# Designing a minibinder against a Methanobrevibacter radical SAM domain-containing protein

Target sequence: MYKVKFGASPEEHIVEDLEELSSYYPKTLSRIIVANGDPLALSTKRLLKVSELIQKYFPEINTISCQSSIRNLIHKSQDEIDQLAEAKYNDIYIGLESGLPPVLKQMNKGDTQEQEYETLKKLKNAGIRYIALLMGGVGGYDYSNEHVIETAKLLNTYPPKMVSIITTGIVSGTKLDEMAKNGEFK

Starting binder: MKVRYNADDGILDIEMDEDVDFDALLQAAIDYEEDARKSSGNPEERERIFREFEKFVKQLRKPPQ

This is the structural model for those sequences.
């Protein structure tokens, strides 16, 4: 498993990265992690082109893993999310943190409870199972009962395939980076 | 359902293989974090707390419809 750098990189740089990656990994590679920056901030058209390039070098790819915030996904339409799922962007780590508005205000730069429900609904409609990244009781908020209630409502409505609770304040991007470095994705 | 805790990075992973009662799961995770924090410096007690948490979480499921 290897990180592919996206950002605003020209297609030529993406091709260079994929050529280097193909010298280290077999054509039978089935999973790849797209890391660095915020890959789902890119346009859907750009993401579809990146998926096309990845599949050209690794034709057996069935999973492109990436991290996202609610903020970056909320602006994509249902049709766009459906296209991303078909393009193998079907393993999304979402930094939810909480389903409780006061906690979201303290920790997130504008993600709202309504946006969380809307985004997860789009993922469900597209057949994408997500990974919920949550902060544990660290961070000094006083709403632990309400935090549990509202977060549970969200997750019961749109169940994730996995919950990752971060107890040390290590950011969610670090977890995905560690998995990529250790080669745990095949 | 698989439960893993990595003490080096402090990440608790819970993988779903069926519908789960998230009210109970999240409350149990909060309780686990508190108990583990209180037992800092006692490896045997932290192991016991994790095993009890793991056992409880593995038995969770959504109520029948």
């Amino acid at each position: 498993m290897y990180k592919v750098k996206f950002g605003a990189s020209p297609e030529e740089h993406i091709v260079e990265d994929l050529e280097e990656l193909s010298s280290y990994y077999p054509k039978t590679l089935s999973r790849i992690i797209v890391a660095n920056g915020d890959p789902l901030a890119l346009s859907t058209k750009r993401l579809l082109k990146v998926s096309e390039l990845i599949q050209k070098y690794f034709p057996e790819i069935n999973t492109i893993s990436c991290q996202s915030s609610i903020r970056n996904l909320i602006h994509k339409s249902q049709d766009e999310i459906d296209q991303l799922a078909e393009a193998k962007y079907n393993d999304i780590y979402i930094g939810l943190e909480s389903g409780l508005p006061p906690v979201l205000k303290q920790m997130n730069k504008g993600d709202t409870q309504e946006q969380e429900y809307e985004t997860l609904k789009k993922l469900k409609n597209a057949g994408i199972r997500y990974i919920a990244l949550l902060m544990g009781g660290v961070g000094g908020y006083d709403y632990s009962n309400e935090h549990v209630i509202e977060t549970a409502k969200l997750l019961n409505t749109y169940p994730p395939k996995m919950v990752s609770i971060i107890t040390t304040g290590i950011v969610s991007g670090t977890k995905l980076d560690e998995m990529a470095k250790n080669g745990e994705f095949k | 359902m698989k439960v893993r805790y990595n003490a080096d990075d402090g990440i608790l992973d819970i993988e779903m293989d069926e519908d789960v009662d998230f009210d109970a799961l999240l409350q149990a995770a909060i309780d686990y974090e508190e108990d583990a924090r209180k037992s800092s410096g006692n490896p045997e007690e932290r192991e016991r707390i994790f095993r009890e948490f793991e056992k409880f979480v593995k038995q969770l499921r959504k109520p029948p419809q």

All structures and effects on binding described here are computed predictions, not measurements.

Candidate 1. With serine in place of the binder's Tyr5, predicted binding is about equal to that of the starting design. Tyrosine only grazes the target's Thr167 and serine makes no lasting contact, so the ring seems to contribute little. The starting design stays.

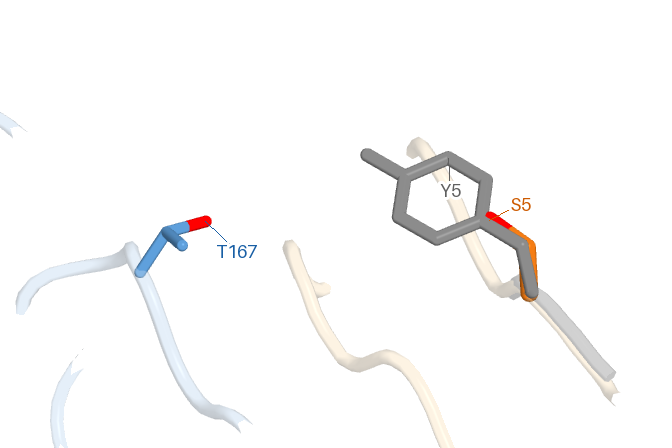
Serine in place of Tyr5 near the target's Thr167, with the old side chain gray, the new one orange and target residues blue. In every panel, a dashed line is a polar contact in that particular model; the text counts only contacts that most of the models share.

Candidate 2. My read on leucine in place of Val20 and proline in place of Phe22 is a large predicted loss in affinity. Val20 is peripheral, but Phe22 rests against the target's Ala152, Leu155, Asn156, Pro159 and Pro160, and its backbone hydrogen-bonds to Asn156. The new binder cannot be placed reliably. Losing the ring is a plausible cause, though the substitutions are not tested separately. Both are dropped.

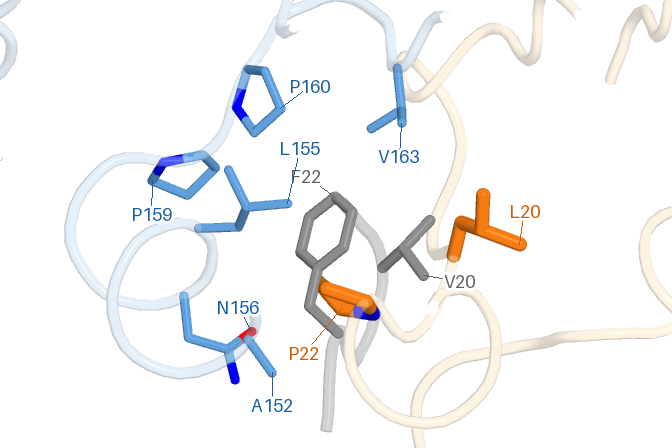
Proline in place of Phe22 and leucine in place of Val20, with the target's Ala152, Leu155, Asn156, Pro159 and Pro160.

Candidate 3. Owing to phenylalanine in place of Ile30, the modelled complex strengthens. Isoleucine packs only against the target's Val148, while the ring also reaches Gly136, His147 and Ile165. The binder's Leu26 gains the target's Leu155 too. Fuller coverage of this largely nonpolar patch probably helps, and this becomes the best design so far.

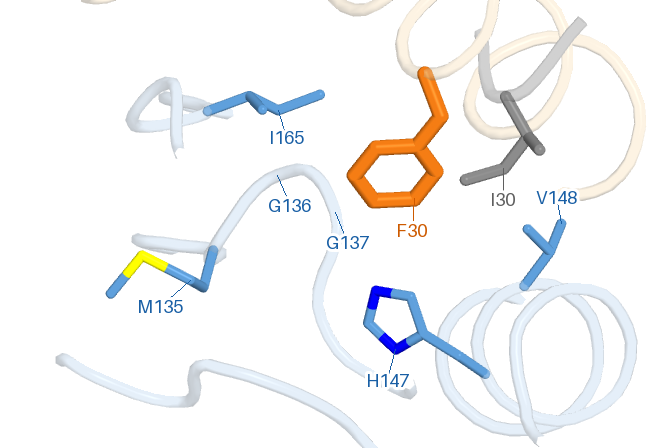
Phenylalanine in place of Ile30, among the target's Gly136, His147, Val148 and Ile165.

Candidate 4. The variant with proline in place of Asp13 is expected to lose much of its affinity. Aspartate hydrogen-bonds to the target's Ser164, from a binder strand that pairs with the target's backbone. With proline, no dependable pose emerges. Proline removes the side-chain bond and restricts the backbone, probably distorting that strand. Asp13 stays.

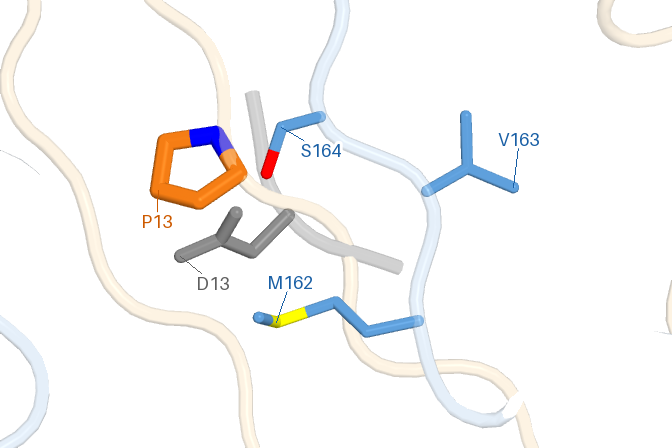
Proline in place of Asp13, beside the target's Met162, Val163 and Ser164.

Candidate 5. Glutamate in place of Asp21 and phenylalanine in place of Glu33 have no clear predicted consequence for complex formation. Either acid at position 21 just brushes the target's Asn156. Phe33 keeps the target's Thr167 and trades Gly136 for Ile165, while the binder's Leu26 loses Leu155. Gains and losses may cancel, and neither substitution is kept.

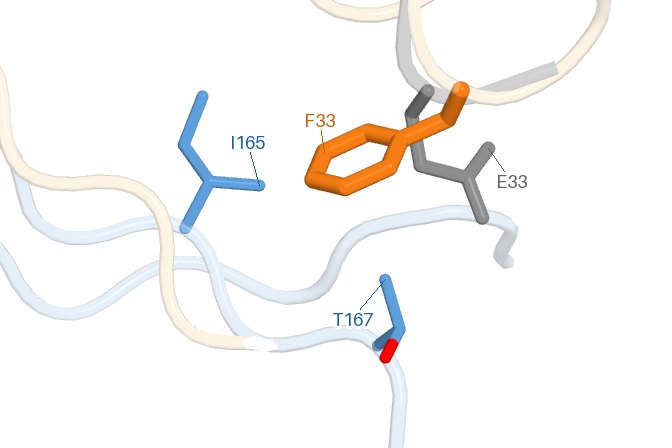
Phenylalanine in place of Glu33 near the target's Ile165 and Thr167, with the old binder laid onto the new pose.

Candidate 6. With arginine in place of Tyr5 and isoleucine in place of Leu12, computed binding roughly matches the best design so far. Neither residue at position 5 engages the target steadily. Ile12 loses leucine's packing on the target's Ile165 but keeps the backbone hydrogen bond to it, which may matter more. Neither is adopted.

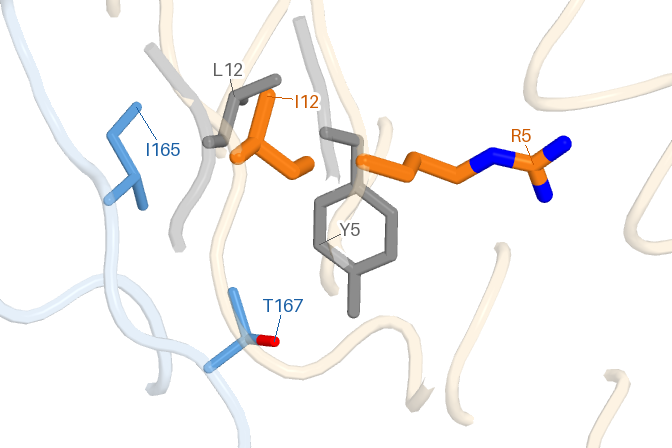
Isoleucine in place of Leu12 and arginine in place of Tyr5, with the target's Ile165 and Thr167.

Candidate 7. I read alanine in place of Asp13 and isoleucine in place of Leu26 as a steep drop in predicted affinity. Alanine cannot make the side-chain hydrogen bond to the target's Ser164. Ile26 keeps the target's Thr151, Ala152 and Leu155 and adds Val148, but the binder's Asp23 loses Ala152. The missing bond, or isoleucine's poorer fit in a helix, could be responsible. Both are discarded.

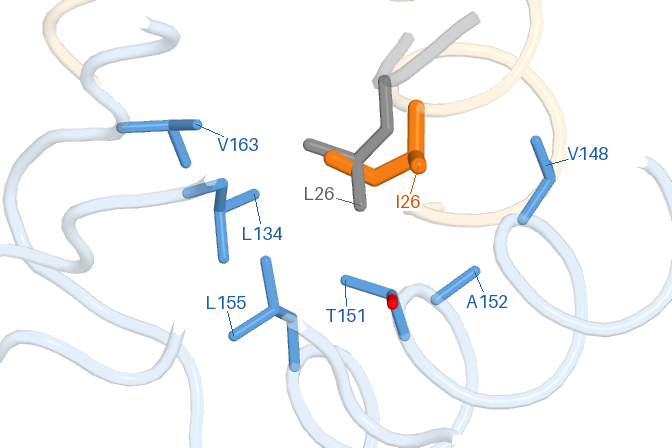
Isoleucine in place of Leu26, among the target's Val148, Thr151, Ala152 and Leu155.

Candidate 8. With leucine in place of Phe30, the modelled complex holds about as before. Leucine keeps the target's Val148 and exchanges Gly136, His147 and Ile165 for Gly137 and Ser144. An aromatic ring therefore seems unnecessary. Both residues reach more of the target than the original isoleucine, perhaps because neither branches next to the backbone. Phe30 remains.

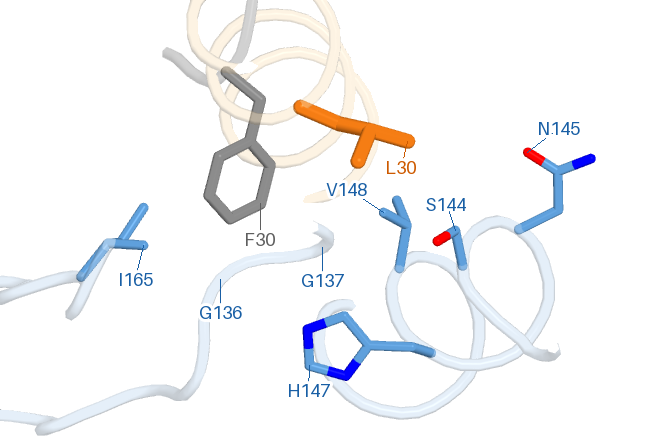
Leucine in place of Phe30, with the target's Gly136, Gly137, Ser144, His147, Val148 and Ile165.

Candidate 9. The variant with methionine in place of Gln27 and tyrosine in place of Arg37 is predicted to keep about the same affinity. Position 27 loosens its contact with the target's Val148, while position 37 goes from skimming Thr168 to packing against it. The binder's Glu33 gains the target's Ile165 and a hydrogen bond to Thr167. These additions bring no net benefit, and neither substitution is retained.

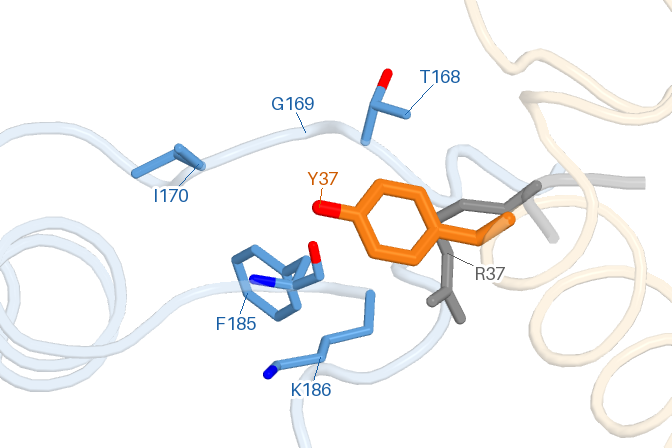
Tyrosine in place of Arg37, near the target's Thr168, Gly169 and Ile170.

Candidate 10. For phenylalanine in place of Leu26 and glutamate in place of Ala29, the predicted consequence for complex formation is a severe loss. Leu26 nestles against the target's Thr151, Ala152 and Leu155, and Ala29 lies just within reach of Ile165. The variant has no trustworthy pose. The ring may crowd the site, or the charge may sit badly beside a nonpolar surface. Both are dropped.

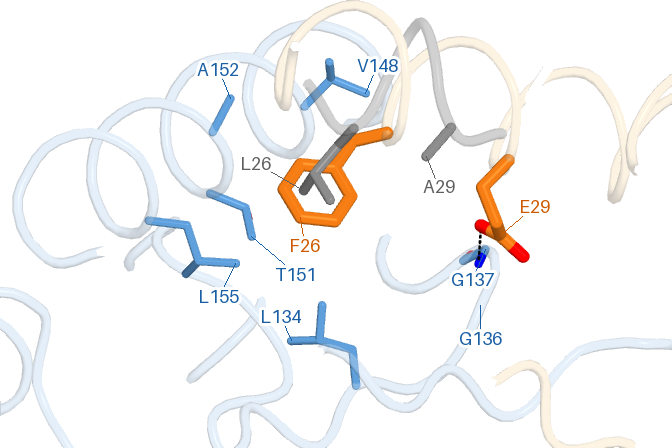
Phenylalanine in place of Leu26 and glutamate in place of Ala29, with the target's Leu134, Thr151, Ala152 and Leu155.

Candidate 11. With valine in place of Gly10 and threonine in place of Phe22, predicted binding falls far below the best design so far. Val10 packs on the target's Thr167 but loses the backbone pairing with it. Thr22 hydrogen-bonds to the target's Asn156 yet no longer reaches Pro159 or Pro160, and the binder's Asp23 loses its bond to Asn156. Phe22 again looks valuable, although valine may share the blame. Neither is kept.

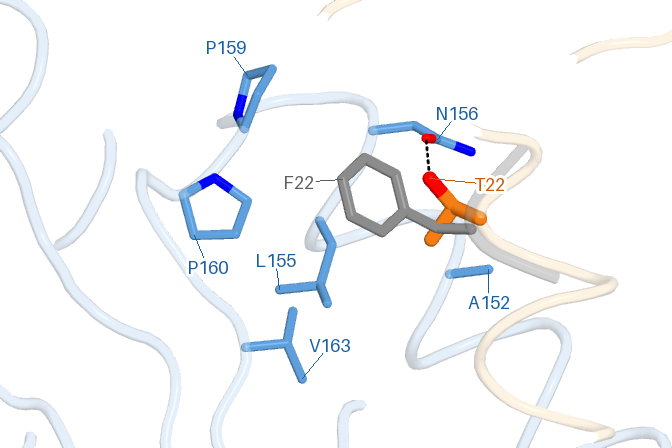
Threonine in place of Phe22, with the target's Ala152, Leu155, Asn156, Pro159 and Pro160.

Candidate 12. My read on tyrosine in place of Arg37, this time alone, is no real difference in predicted affinity. Arginine only skims the target's Thr168, and tyrosine finds no stable partner, so its packing in candidate 9 does not recur. Arg37 stays.

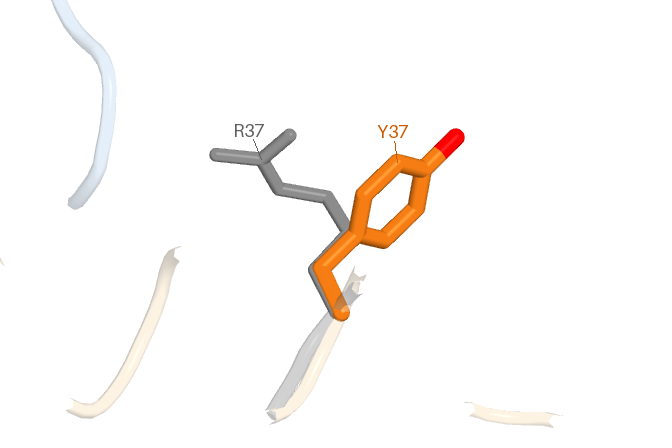
Tyrosine in place of Arg37, with the old binder laid onto the new pose and no target residue close enough to draw.

Candidate 13. Owing to threonine in place of Asp9, glutamine in place of Ile11 and isoleucine in place of Met16, the computed complex strengthens. Thr9 only brushes the target's Thr167. Gln11 packs on the target's Ile166 and Lys175, where isoleucine made only glancing contacts. Ile16 keeps the backbone bond to the target's Lys161 and adds Met162 to its packing on Lys161 and Val163. Closer packing along the strand may outweigh the hydrogen bonds that the binder's Gly10 loses to Thr167. No single substitution can take the credit, and all three carry forward.

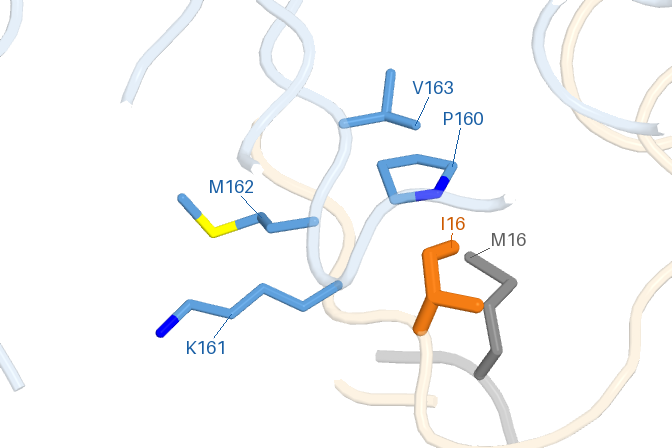
Isoleucine in place of Met16, beside the target's Pro160, Lys161, Met162 and Val163.

Candidate 14. The variant with methionine in place of Glu33 and arginine in place of Glu34 is expected to gain affinity. Met33 gives up glutamate's contact with the target's Gly136 and hydrogen bond to Gly137, and lies along Ile165, Ile166 and Thr167. Arg34 reaches the target's Asp142, whereas Glu34 had no steady partner. The binder's Gln27 and Asp31 now hydrogen-bond to the target's Tyr143, and Phe30 packs against it. Nonpolar packing and better charge matching could both contribute, and the pair joins the best design so far.

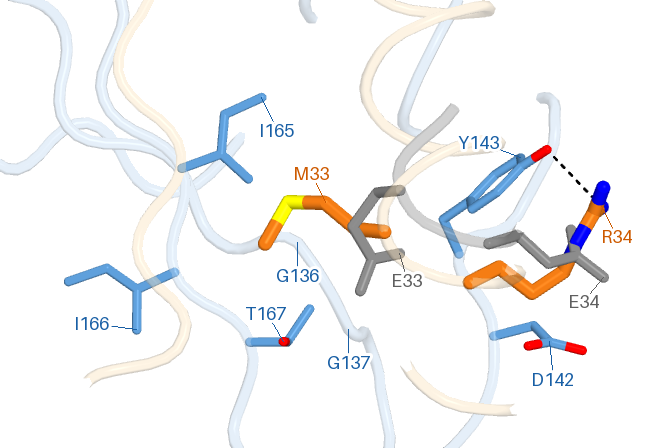
Methionine in place of Glu33 and arginine in place of Glu34, with the target's Asp142, Tyr143, Ile165, Ile166 and Thr167.

Candidate 15. Serine in place of Leu26 has a large predicted cost for complex formation. Leucine contacts the target's Leu134, Thr151, Ala152 and Leu155, while serine keeps only Ala152. The pose shifts, the binder's Phe22 and Asp23 lose Ala152, and Gln11 loses a hydrogen bond to the target's Ser164. A small polar side chain probably leaves this hydrophobic site underfilled, and new contacts elsewhere do not compensate. Leu26 stays.

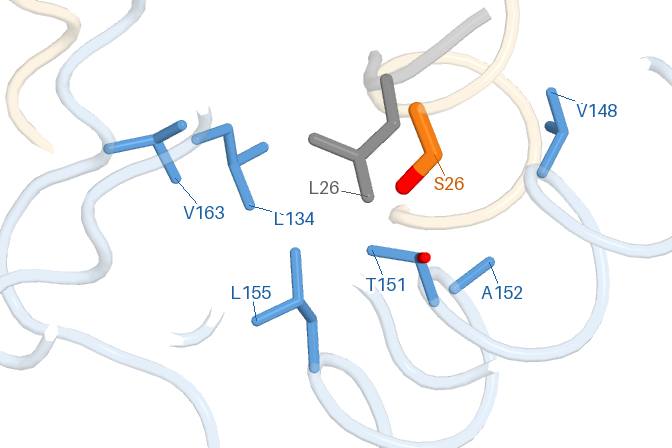
Serine in place of Leu26, among the target's Leu134, Thr151, Ala152 and Leu155.

Candidate 16. With leucine in place of Asp23, predicted binding is about level with the best design so far. Leucine keeps the target's Ala152 and adds Ile149, but loses the hydrogen bond to Asn156. The binder's Asp21 now bonds to Asn156, which may make up the difference. The substitution is not kept.

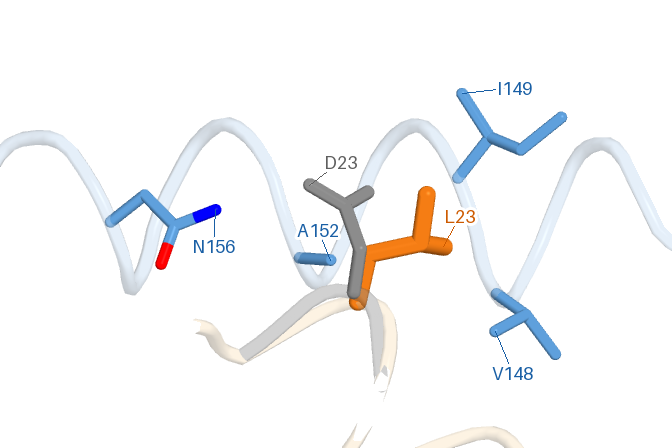
Leucine in place of Asp23, near the target's Ile149, Ala152 and Asn156.

The best design overall is candidate 14, which carries Thr9, Gln11, Ile16, Phe30, Met33 and Arg34. Its interface is modelled with confidence, and it is predicted to bind far better than the starting design.

Final binder: MKVRYNADTGQLDIEIDEDVDFDALLQAAFDYMRDARKSSGNPEERERIFREFEKFVKQLRKPPQ

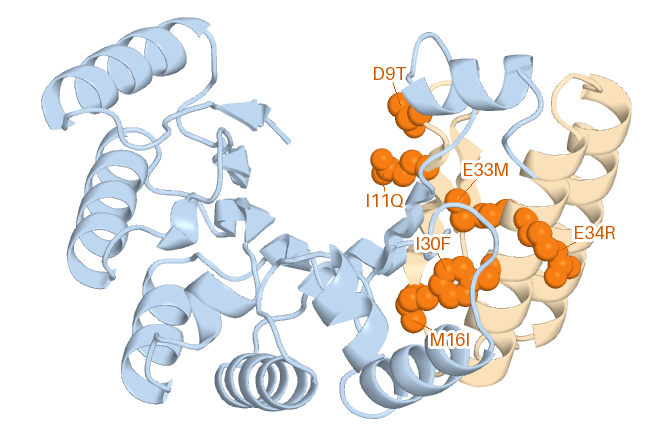
The whole final complex, with the target pale blue, the binder pale orange and side chains that differ from the start as orange spheres.

The predictions favor a binder that meets this target with a strand and a helix. The strand pairs the backbones of binder residues 12, 14 and 16 with the target's Ile165, Val163 and Lys161. The binder's Gln11 and Asp13 hydrogen-bond to the target's Ser164, and Ile16 adds nonpolar packing.

On the helix, the predictions favor leucine at position 26 against the target's Leu134, Thr151, Ala152 and Leu155, and phenylalanine or leucine at position 30 against Val148. They also favor keeping Phe22 over the target's Pro159 and Pro160, though it is only ever replaced alongside another residue. Methionine at 33 and arginine at 34 are favored as a pair. In the final model, the binder's Gln27 and Asp31 bond to the target's Tyr143, and Arg37 forms a salt bridge with Asp142.

Binder positions 5, 21 and 23 appear tolerant. The clearest things to avoid are proline at 13 and a small polar residue at 26. Every other candidate that replaces Asp13, Phe22 or Leu26 is also predicted to bind far worse, so those side chains are best left alone.